The site considered here, on an actinomycete protein containing a Glu/Leu/Phe/Val dehydrogenase dimerization domain, poses a mixed chemical problem. Its helices display alanines, leucines and aromatic rings, which offer nonpolar surface, alongside arginines and lysines, whose charges are costly to bury without a partner. A binder has to accommodate both. No binding was measured, and every structure and effect described here comes from computational prediction.

The target sequence is: MGMTQAFEHEDVVVRRGRRSGLPVIIAVHSRALGPAVGGCRLRRYDTWQHGVTDALRLSRAMTYKAAAAGLKFGGGKSVIALDQGTELTPQLREAALEDLGELIASFQGSYRTGPDIGTGPEDMVVLHRFSPHAYCAPEEHGGTGNSGGPTATGVLASIFLEGPPTESVDPFALWG

The starting design, a helical minibinder of 63 residues, is: MTFIELFKELVNSNLSEEELYDALYEKLKPLFADFPDISKEDLELVVEEFVKDVLQLRKELAQ

Here is the predicted structure of the unmutated complex.
């Protein structure tokens, strides 16, 4: 049962997006090893509280994943929580990503994101309008990109073959 | 064998998702044993995340 543990996350923000009206959530489990890193999940939930539960669970898992891989990053996660009845038009999707981008910027680099379930490189372009703290955007928008070279997974393969990354390497090539 | 060595071997293998899970779980379980705050659920999520990484990397290297 996952909810019996003491609250241990360094920071959890739940915000109603001013553009989208959707719940936008960032959970930072730990920054002890470096900036918190974890993907942006866009997903339907029965309740927005289930989105918070996902953010809490997944950000903690990212802390342990980074430690197991020997990486100098902490664990974080962001969630855009859709209810079951809301139609995700392109306009609503962009609005929600802008809401998240604003929230990510407020962490001033201490939380960094990338694609996860429901998001991809083109969504990172929207986040990049607000800060550089979204990995795996197309290269032409200041990200590491999939557009001109090996995919994010290809960079991950290089890191695991050659050893732990430096701070300049896209950490999202290491975590899904 | 180190975790990184195992990970590389799994990427280059034809193991099923279930076999990947089992191999990663057995490797990570003792690594996490020294951290009493890590639950079984936490370990399982970390293993699932690494399985996804292996599968995605295989897919991209096949392209």
């Amino acid at each position: 049962m996952g909810m019996t543990q003491a609250f241990e996350h360094e920071d959890v923000v739940v915000r109603r997006g001013r553009r989208s009206g959707l719940p936008v959530i960032i959970a930072v489990h730990s920054r002890a090893l470096g900036p918190a890193v974890g993907g942006c999940r866009l997903r339907r939930y029965d309740t927005w509280q289930h989105g918070v539960t996902d953010a809490l669970r997944l950000s903690r898992a990212m802390t342990y994943k980074a430690a197991a891989a020997g990486l100098k990053f902490g664990g974080g996660k962001s969630v855009i929580a859709l209810d079951q009845g809301t139609e995700l038009t392109p306009q609503l999707r962009e609005a929600a990503l802008e809401d998240l981008g604003e929230l990510i910027a407020s962490f001033q680099g201490s939380y960094r994101t990338g694609p996860d379930i429901g998001t991809g490189p083109e969504d990172m372009v929207v986040l990049h309008r607000f800060s550089p703290h979204a990995y795996c955007a197309p290269e032409e928008h200041g990200g590491t990109g999939n557009s001109g070279g090996p995919t994010a997974t290809g960079v991950l393969a290089s890191i695991f073959l050659e050893g732990p990354p430096t701070e300049s390497v896209d950490p999202f090539a290491l975590w899904g | 064998m180190t975790f990184i060595e195992l990970f590389k071997e799994l990427v280059n293998s034809n193991l099923s998702e279930e076999e990947l899970y089992d191999a990663l779980y057995e490797k990570l379980k003792p690594l996490f044993a020294d951290f009493p705050d890590i639950s079984k659920e936490d370990l399982e999520l970390v293993v699932e995340e690494f399985v996804k990484d292996v599968l995605q990397l295989r897919k991209e290297l096949a392209q």

Initially, the binder's first helix rests Phe3, Ile4 and Phe7 on target Phe160, and Phe32 of its second helix meets target Tyr64 and Ala68. Its third helix runs along the target helix bearing Arg57 to Lys65 and reaches on to Thr153 and Ala157. Each variant makes one replacement in the binder and is compared with the working design, the best obtained up to that point.

Phe35His alters a loop residue that has no steady contact with the target. In the prediction, the change seems to help. The binder shifts its pose and the histidine lies against target Phe172, so the gain may come from ring packing, from the repositioning, or both. His35 enters the working design.

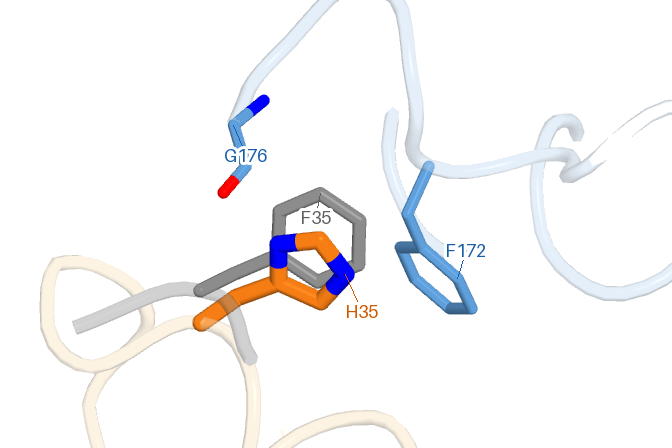
Phe35His near target Phe172 and Gly176, with the old binder laid onto the new pose and, as in all close-ups, the old side chain gray, the new one orange and target residues blue. Each close-up shows one of several predicted models, with close polar atoms joined by dashes; the text goes by what most predictions agree on, which may be fewer bonds.

Phe3His concerns the first helix, where the phenylalanine now sits against target Ala69. With this replacement introduced, the predicted affinity falls sharply. The pose moves and His3 finds no lasting contact, perhaps because a polar ring is poorly suited to this nonpolar spot. Phe3 stays.

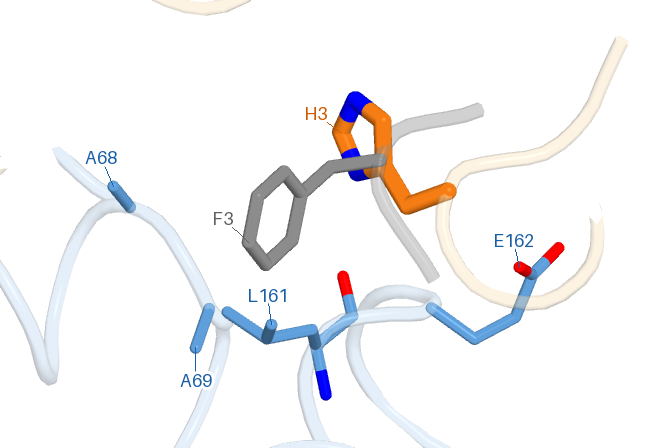
Phe3His with target Ala68, Ala69, Leu161 and Glu162.

Phe50Tyr adds a hydroxyl to a third-helix ring that touches target Lys65, Ala68 and Ala69. Introduce it, and the result is an improvement in predicted binding. The tyrosine gives up the alanine contacts but still lies along Lys65 and hydrogen-bonds to its backbone. That directional bond probably outweighs the lost packing, and Tyr50 is carried forward.

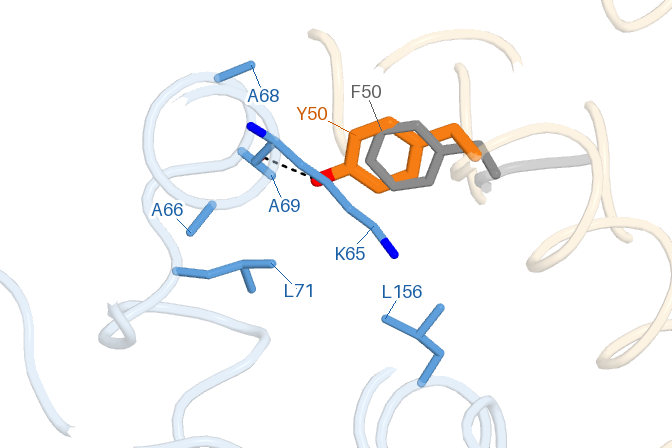
Phe50Tyr with target Lys65, Ala66, Ala68, Ala69, Leu71 and Leu156.

Val46Ile lengthens a third-helix side chain seated among target Ala61, Tyr64 and Lys65. In this variant, modelled binding is greatly diminished. Isoleucine keeps the same neighbours, but binder Asp42 loses its contact with target Tyr64, and binder Glu49 loses both its contact with target Met62 and its salt bridge to Lys65. The extra carbon appears to wedge the helices apart, so valine is retained.

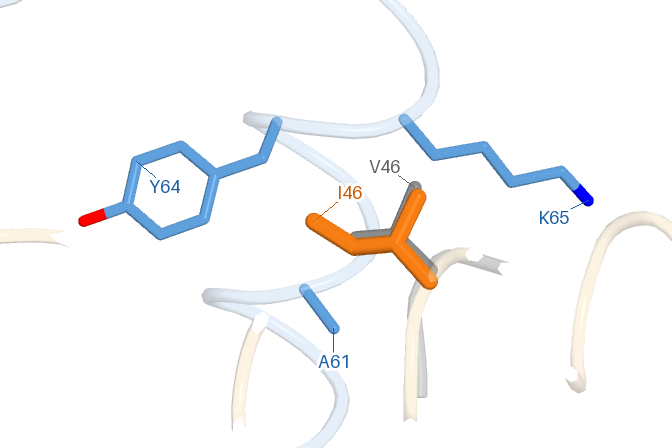
Val46Ile with target Ala61, Tyr64 and Lys65.

Leu45Ile moves the branch point of the adjacent residue, which contacts target Leu58 and Ala61. Were the binder to take it on, the expected result would be better binding. The partners remain the same while the pose adjusts, which suggests a better fit of shape, although the contacts alone do not establish this. Ile45 joins His35 and Tyr50 in the working design.

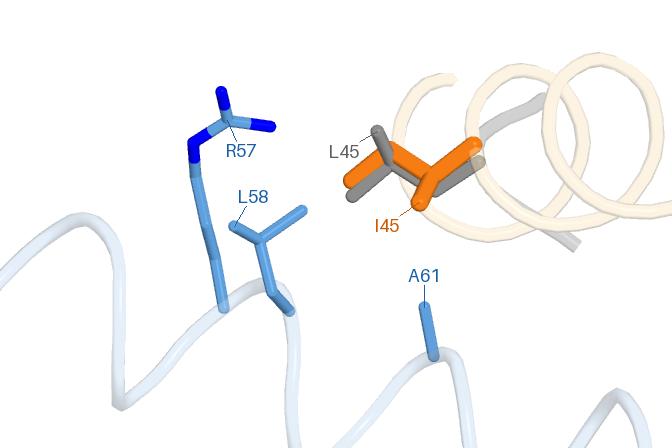
Leu45Ile with target Arg57, Leu58 and Ala61.

Leu31Gln puts an amide in place of a second-helix leucine that leans on target Ala68. The change seems to hurt predicted binding. Glutamine meets target Phe172 instead, and binder Lys52 moves away from the like-charged target Arg41. Neither apparently makes up for the loss of nonpolar cover over Ala68, and the leucine is kept.

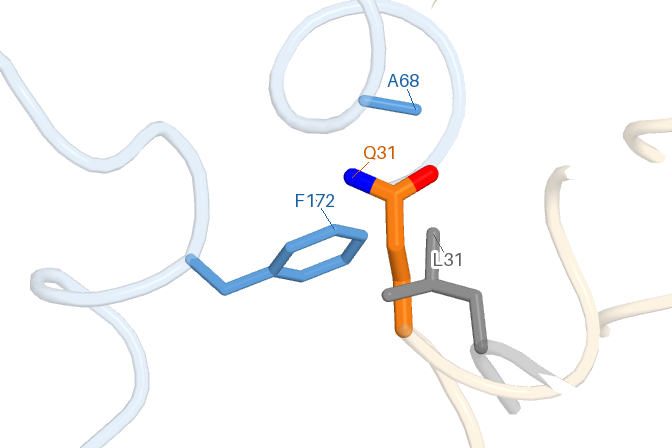
Leu31Gln with target Ala68 and Phe172.

Leu24Phe enlarges a second-helix residue without a stable target partner. With the ring introduced, computed affinity holds about steady. The pose changes, but phenylalanine likewise stays clear of the target, and the variant is not adopted.

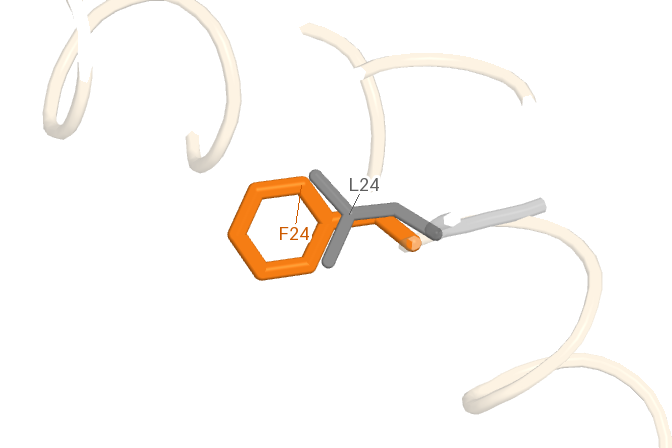
Leu24Phe, with no target residue near enough to be drawn.

Ala23Leu adds bulk next door, also away from the interface. Making this replacement brings a decline in modelled binding. Leu23 gains no target contact, and the pose shifts. An indirect effect on the binder's own helix packing is possible, but the contacts give no explanation. Ala23 remains.

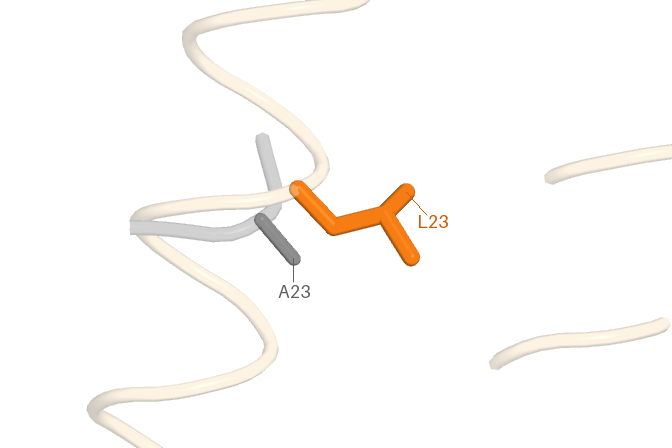
Ala23Leu, with no target residue within drawing range.

Ser39Thr adds a methyl group to a loop residue that only grazes target Arg60. In this variant, predicted binding is essentially preserved. Threonine makes the same glancing contact, probably too marginal for the methyl to matter, and the working design keeps serine.

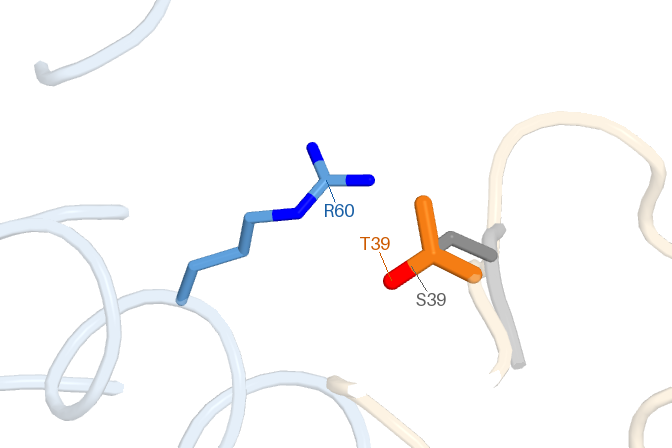
Ser39Thr with target Arg60.

Asp42Gln neutralizes and lengthens a third-helix residue that forms a salt bridge with target Arg60 and touches Tyr64. Were the binder to carry it, the predicted result would be a severe loss of binding. The variant cannot be placed reliably on the target. An amide can hydrogen-bond to arginine but cannot balance its charge, which suggests that the ion pair is an anchor. Asp42 is retained.

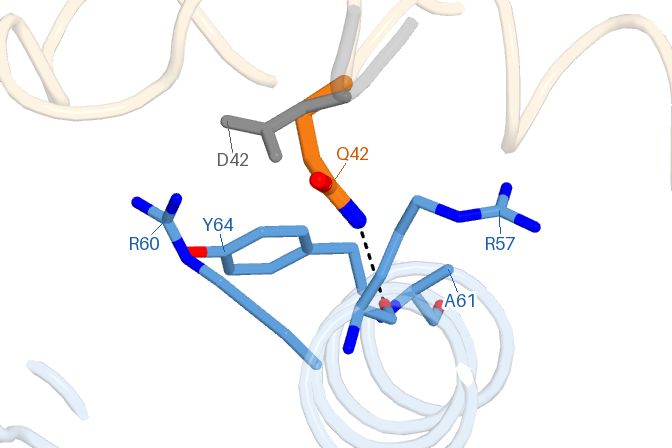
Asp42Gln with target Arg57, Arg60, Ala61 and Tyr64.

Val54Ala trims a third-helix residue that makes no consistent target contact. The change seems to do almost nothing to computed binding. Alanine also stays off the target, and although a shift in pose brings binder Ile38 onto target Phe172, no net benefit follows. Valine stays.

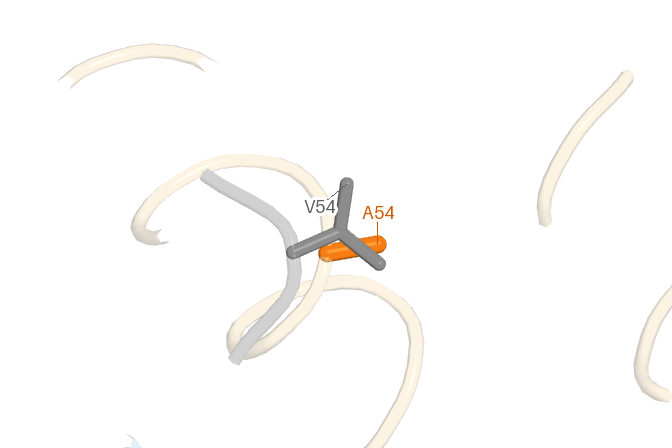
Val54Ala, with no target residue close enough to be shown.

Gln63Phe changes the binder's C-terminal residue, which has no regular partner on the target. With phenylalanine introduced, the predicted affinity falls. The ring finds no partner either, so interface contacts do not account for the decline. The replacement is discarded.

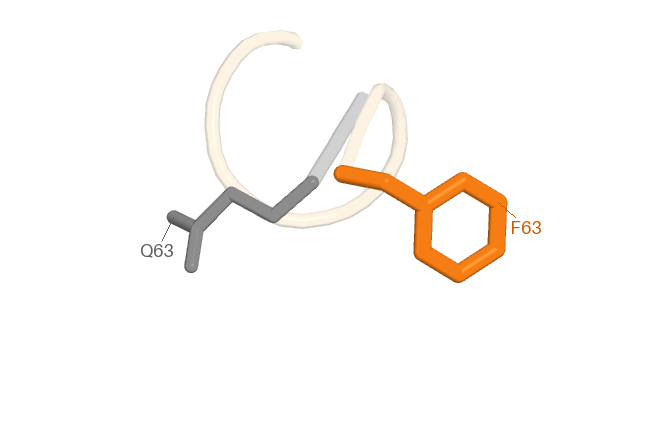
Gln63Phe, with the old binder laid onto the new pose and no target residue near enough to be drawn.

Phe3Val returns to the first-helix ring that rests on target Ala69. Introduce valine here, and modelled binding hardly moves. In an adjusted pose Val3 meets target Ala68, while binder Ile38 and Leu57 pick up target Phe172 and Phe160, respectively. Together with the histidine result, obtained on an earlier working design, this suggests that nonpolar character matters more here than an aromatic ring. With no clear gain, Phe3 is kept.

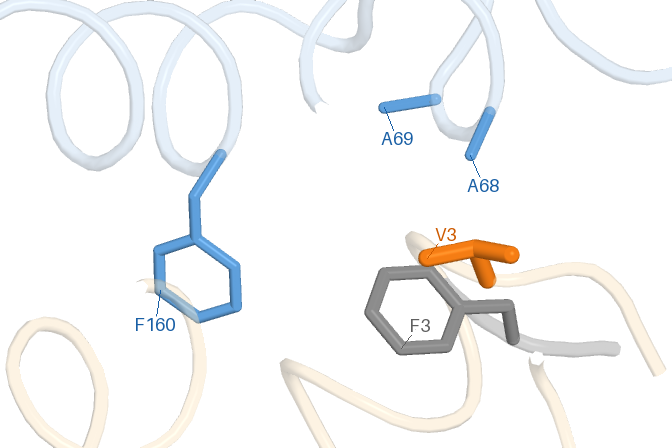
Phe3Val with target Ala68, Ala69 and Phe160.

Glu49Arg reverses the charge of a third-helix residue that lies against target Met62 and forms a salt bridge with Lys65, though it also sits near the acidic Asp116. In this variant, predicted binding is drastically diminished, and no dependable pose emerges. Arginine might have complemented target Asp116, but it removes the bridge and would bring a bulky positive group toward Lys65, which probably dominates. Glu49 remains.

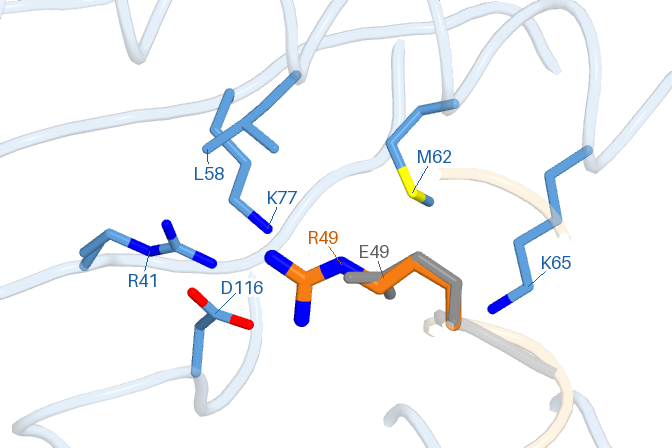
Glu49Arg, with the variant laid onto the earlier design's pose, among target Arg41, Leu58, Met62, Lys65, Lys77 and Asp116.

Asp53Gln removes the other carboxylate paired with target Lys65, one helical turn further on. Were the binder to take on this replacement, a large loss of binding would be expected. Again the model yields no trustworthy placement. Even with binder Glu49 present, the lysine seems to need this short acidic partner, and Asp53 is kept.

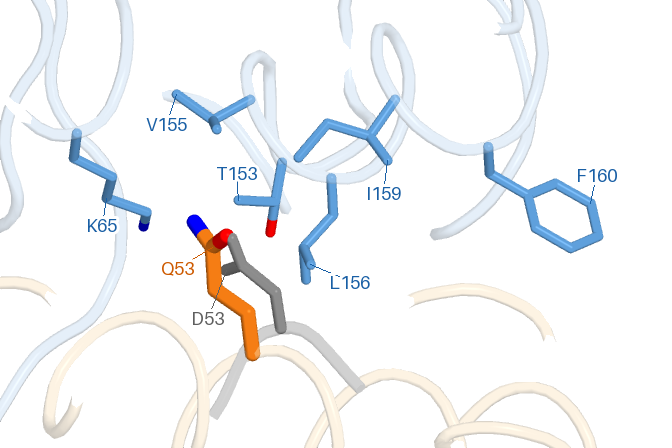
Asp53Gln with target Lys65, Thr153, Leu156 and Phe160.

Asp37Asn neutralizes a loop residue that just brushes target Met1. The change seems to leave predicted binding much as it was. Asn37 makes a backbone hydrogen bond to target Arg60, binder His35 hydrogen-bonds to target Asp170, and binder Ile38 reaches target Phe172. Additional contacts evidently need not add up to a better interface, and the variant is set aside.

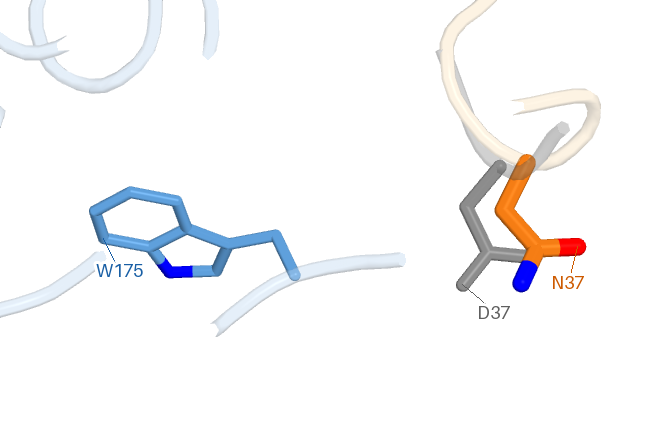
Asp37Asn near target Trp175, with the old binder laid onto the new pose.

Lys8Asn shortens and neutralizes a first-helix residue in faint contact with target Phe160. With asparagine introduced, computed affinity stays roughly level. The binder resettles with Asn8 against target Phe160, Ile4 against target Pro165 and Ile38 against target Phe172. These peripheral contacts appear to contribute little, and Lys8 is retained.

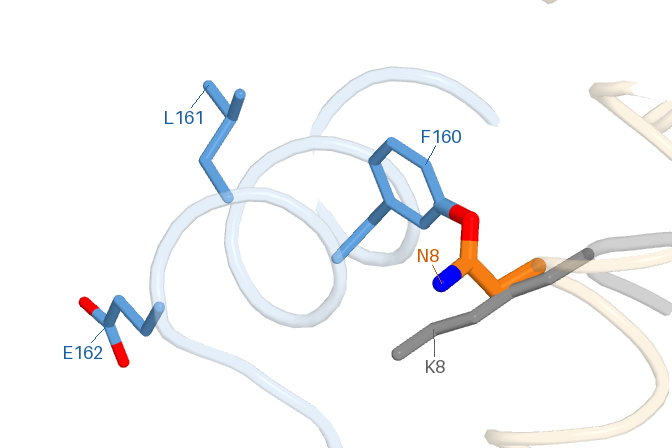
Lys8Asn with target Phe160, Leu161 and Glu162.

Leu28Tyr places a large ring on the second helix, where leucine only skims target Ala68. Introduce it, and the outcome is a steep decline in predicted binding. No reliable pose is found. Tyrosine may crowd the interface or disturb the binder's core, but the slight original contact cannot settle the matter. Leucine stays.

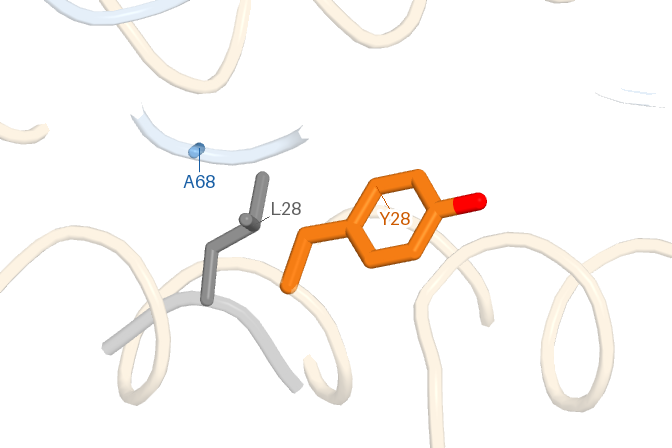
Leu28Tyr near target Ala68, with the variant laid onto the earlier design's pose.

The best design overall is therefore Phe35His + Leu45Ile + Phe50Tyr, which has a confidently modelled interface and is predicted to bind far better than the starting design. Its sequence is: MTFIELFKELVNSNLSEEELYDALYEKLKPLFADHPDISKEDLEIVVEEYVKDVLQLRKELAQ

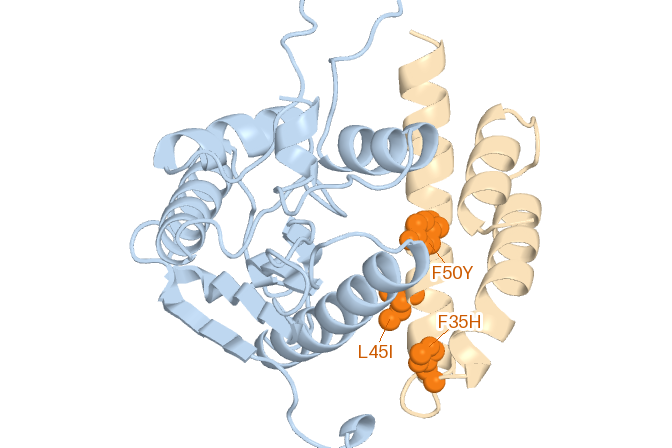
The whole final complex, with the target pale blue, the binder pale orange and the side chains that differ from the start as orange spheres.

The predictions favor a binder whose third helix presents acids to the target's basic residues: Asp42 to Arg60, and both Glu49 and Asp53 to Lys65. Binder Glu41 and Lys52 form further bridges, to target Arg57 and Asp116, though neither was varied. Among these charges, the preferred side chains are isoleucine at binder position 45 against target Leu58 and Ala61, a compact valine at 46, and tyrosine at 50 to reach the backbone of target Lys65. Nonpolar residues at binder positions 3 and 31 suit target Ala68 and Ala69, while the untested Phe32 and Ile38 cover target Tyr64. Histidine is favored over phenylalanine at 35, although its contact with target Phe172 does not persist in the final model.

The same predictions argue against neutralizing or reversing the three tested acids of the third helix, enlarging positions 46 or 28, and making positions 3 or 31 polar. They also give no support to adding hydrophobic bulk where it does not reach the target, or to collecting peripheral contacts for their own sake.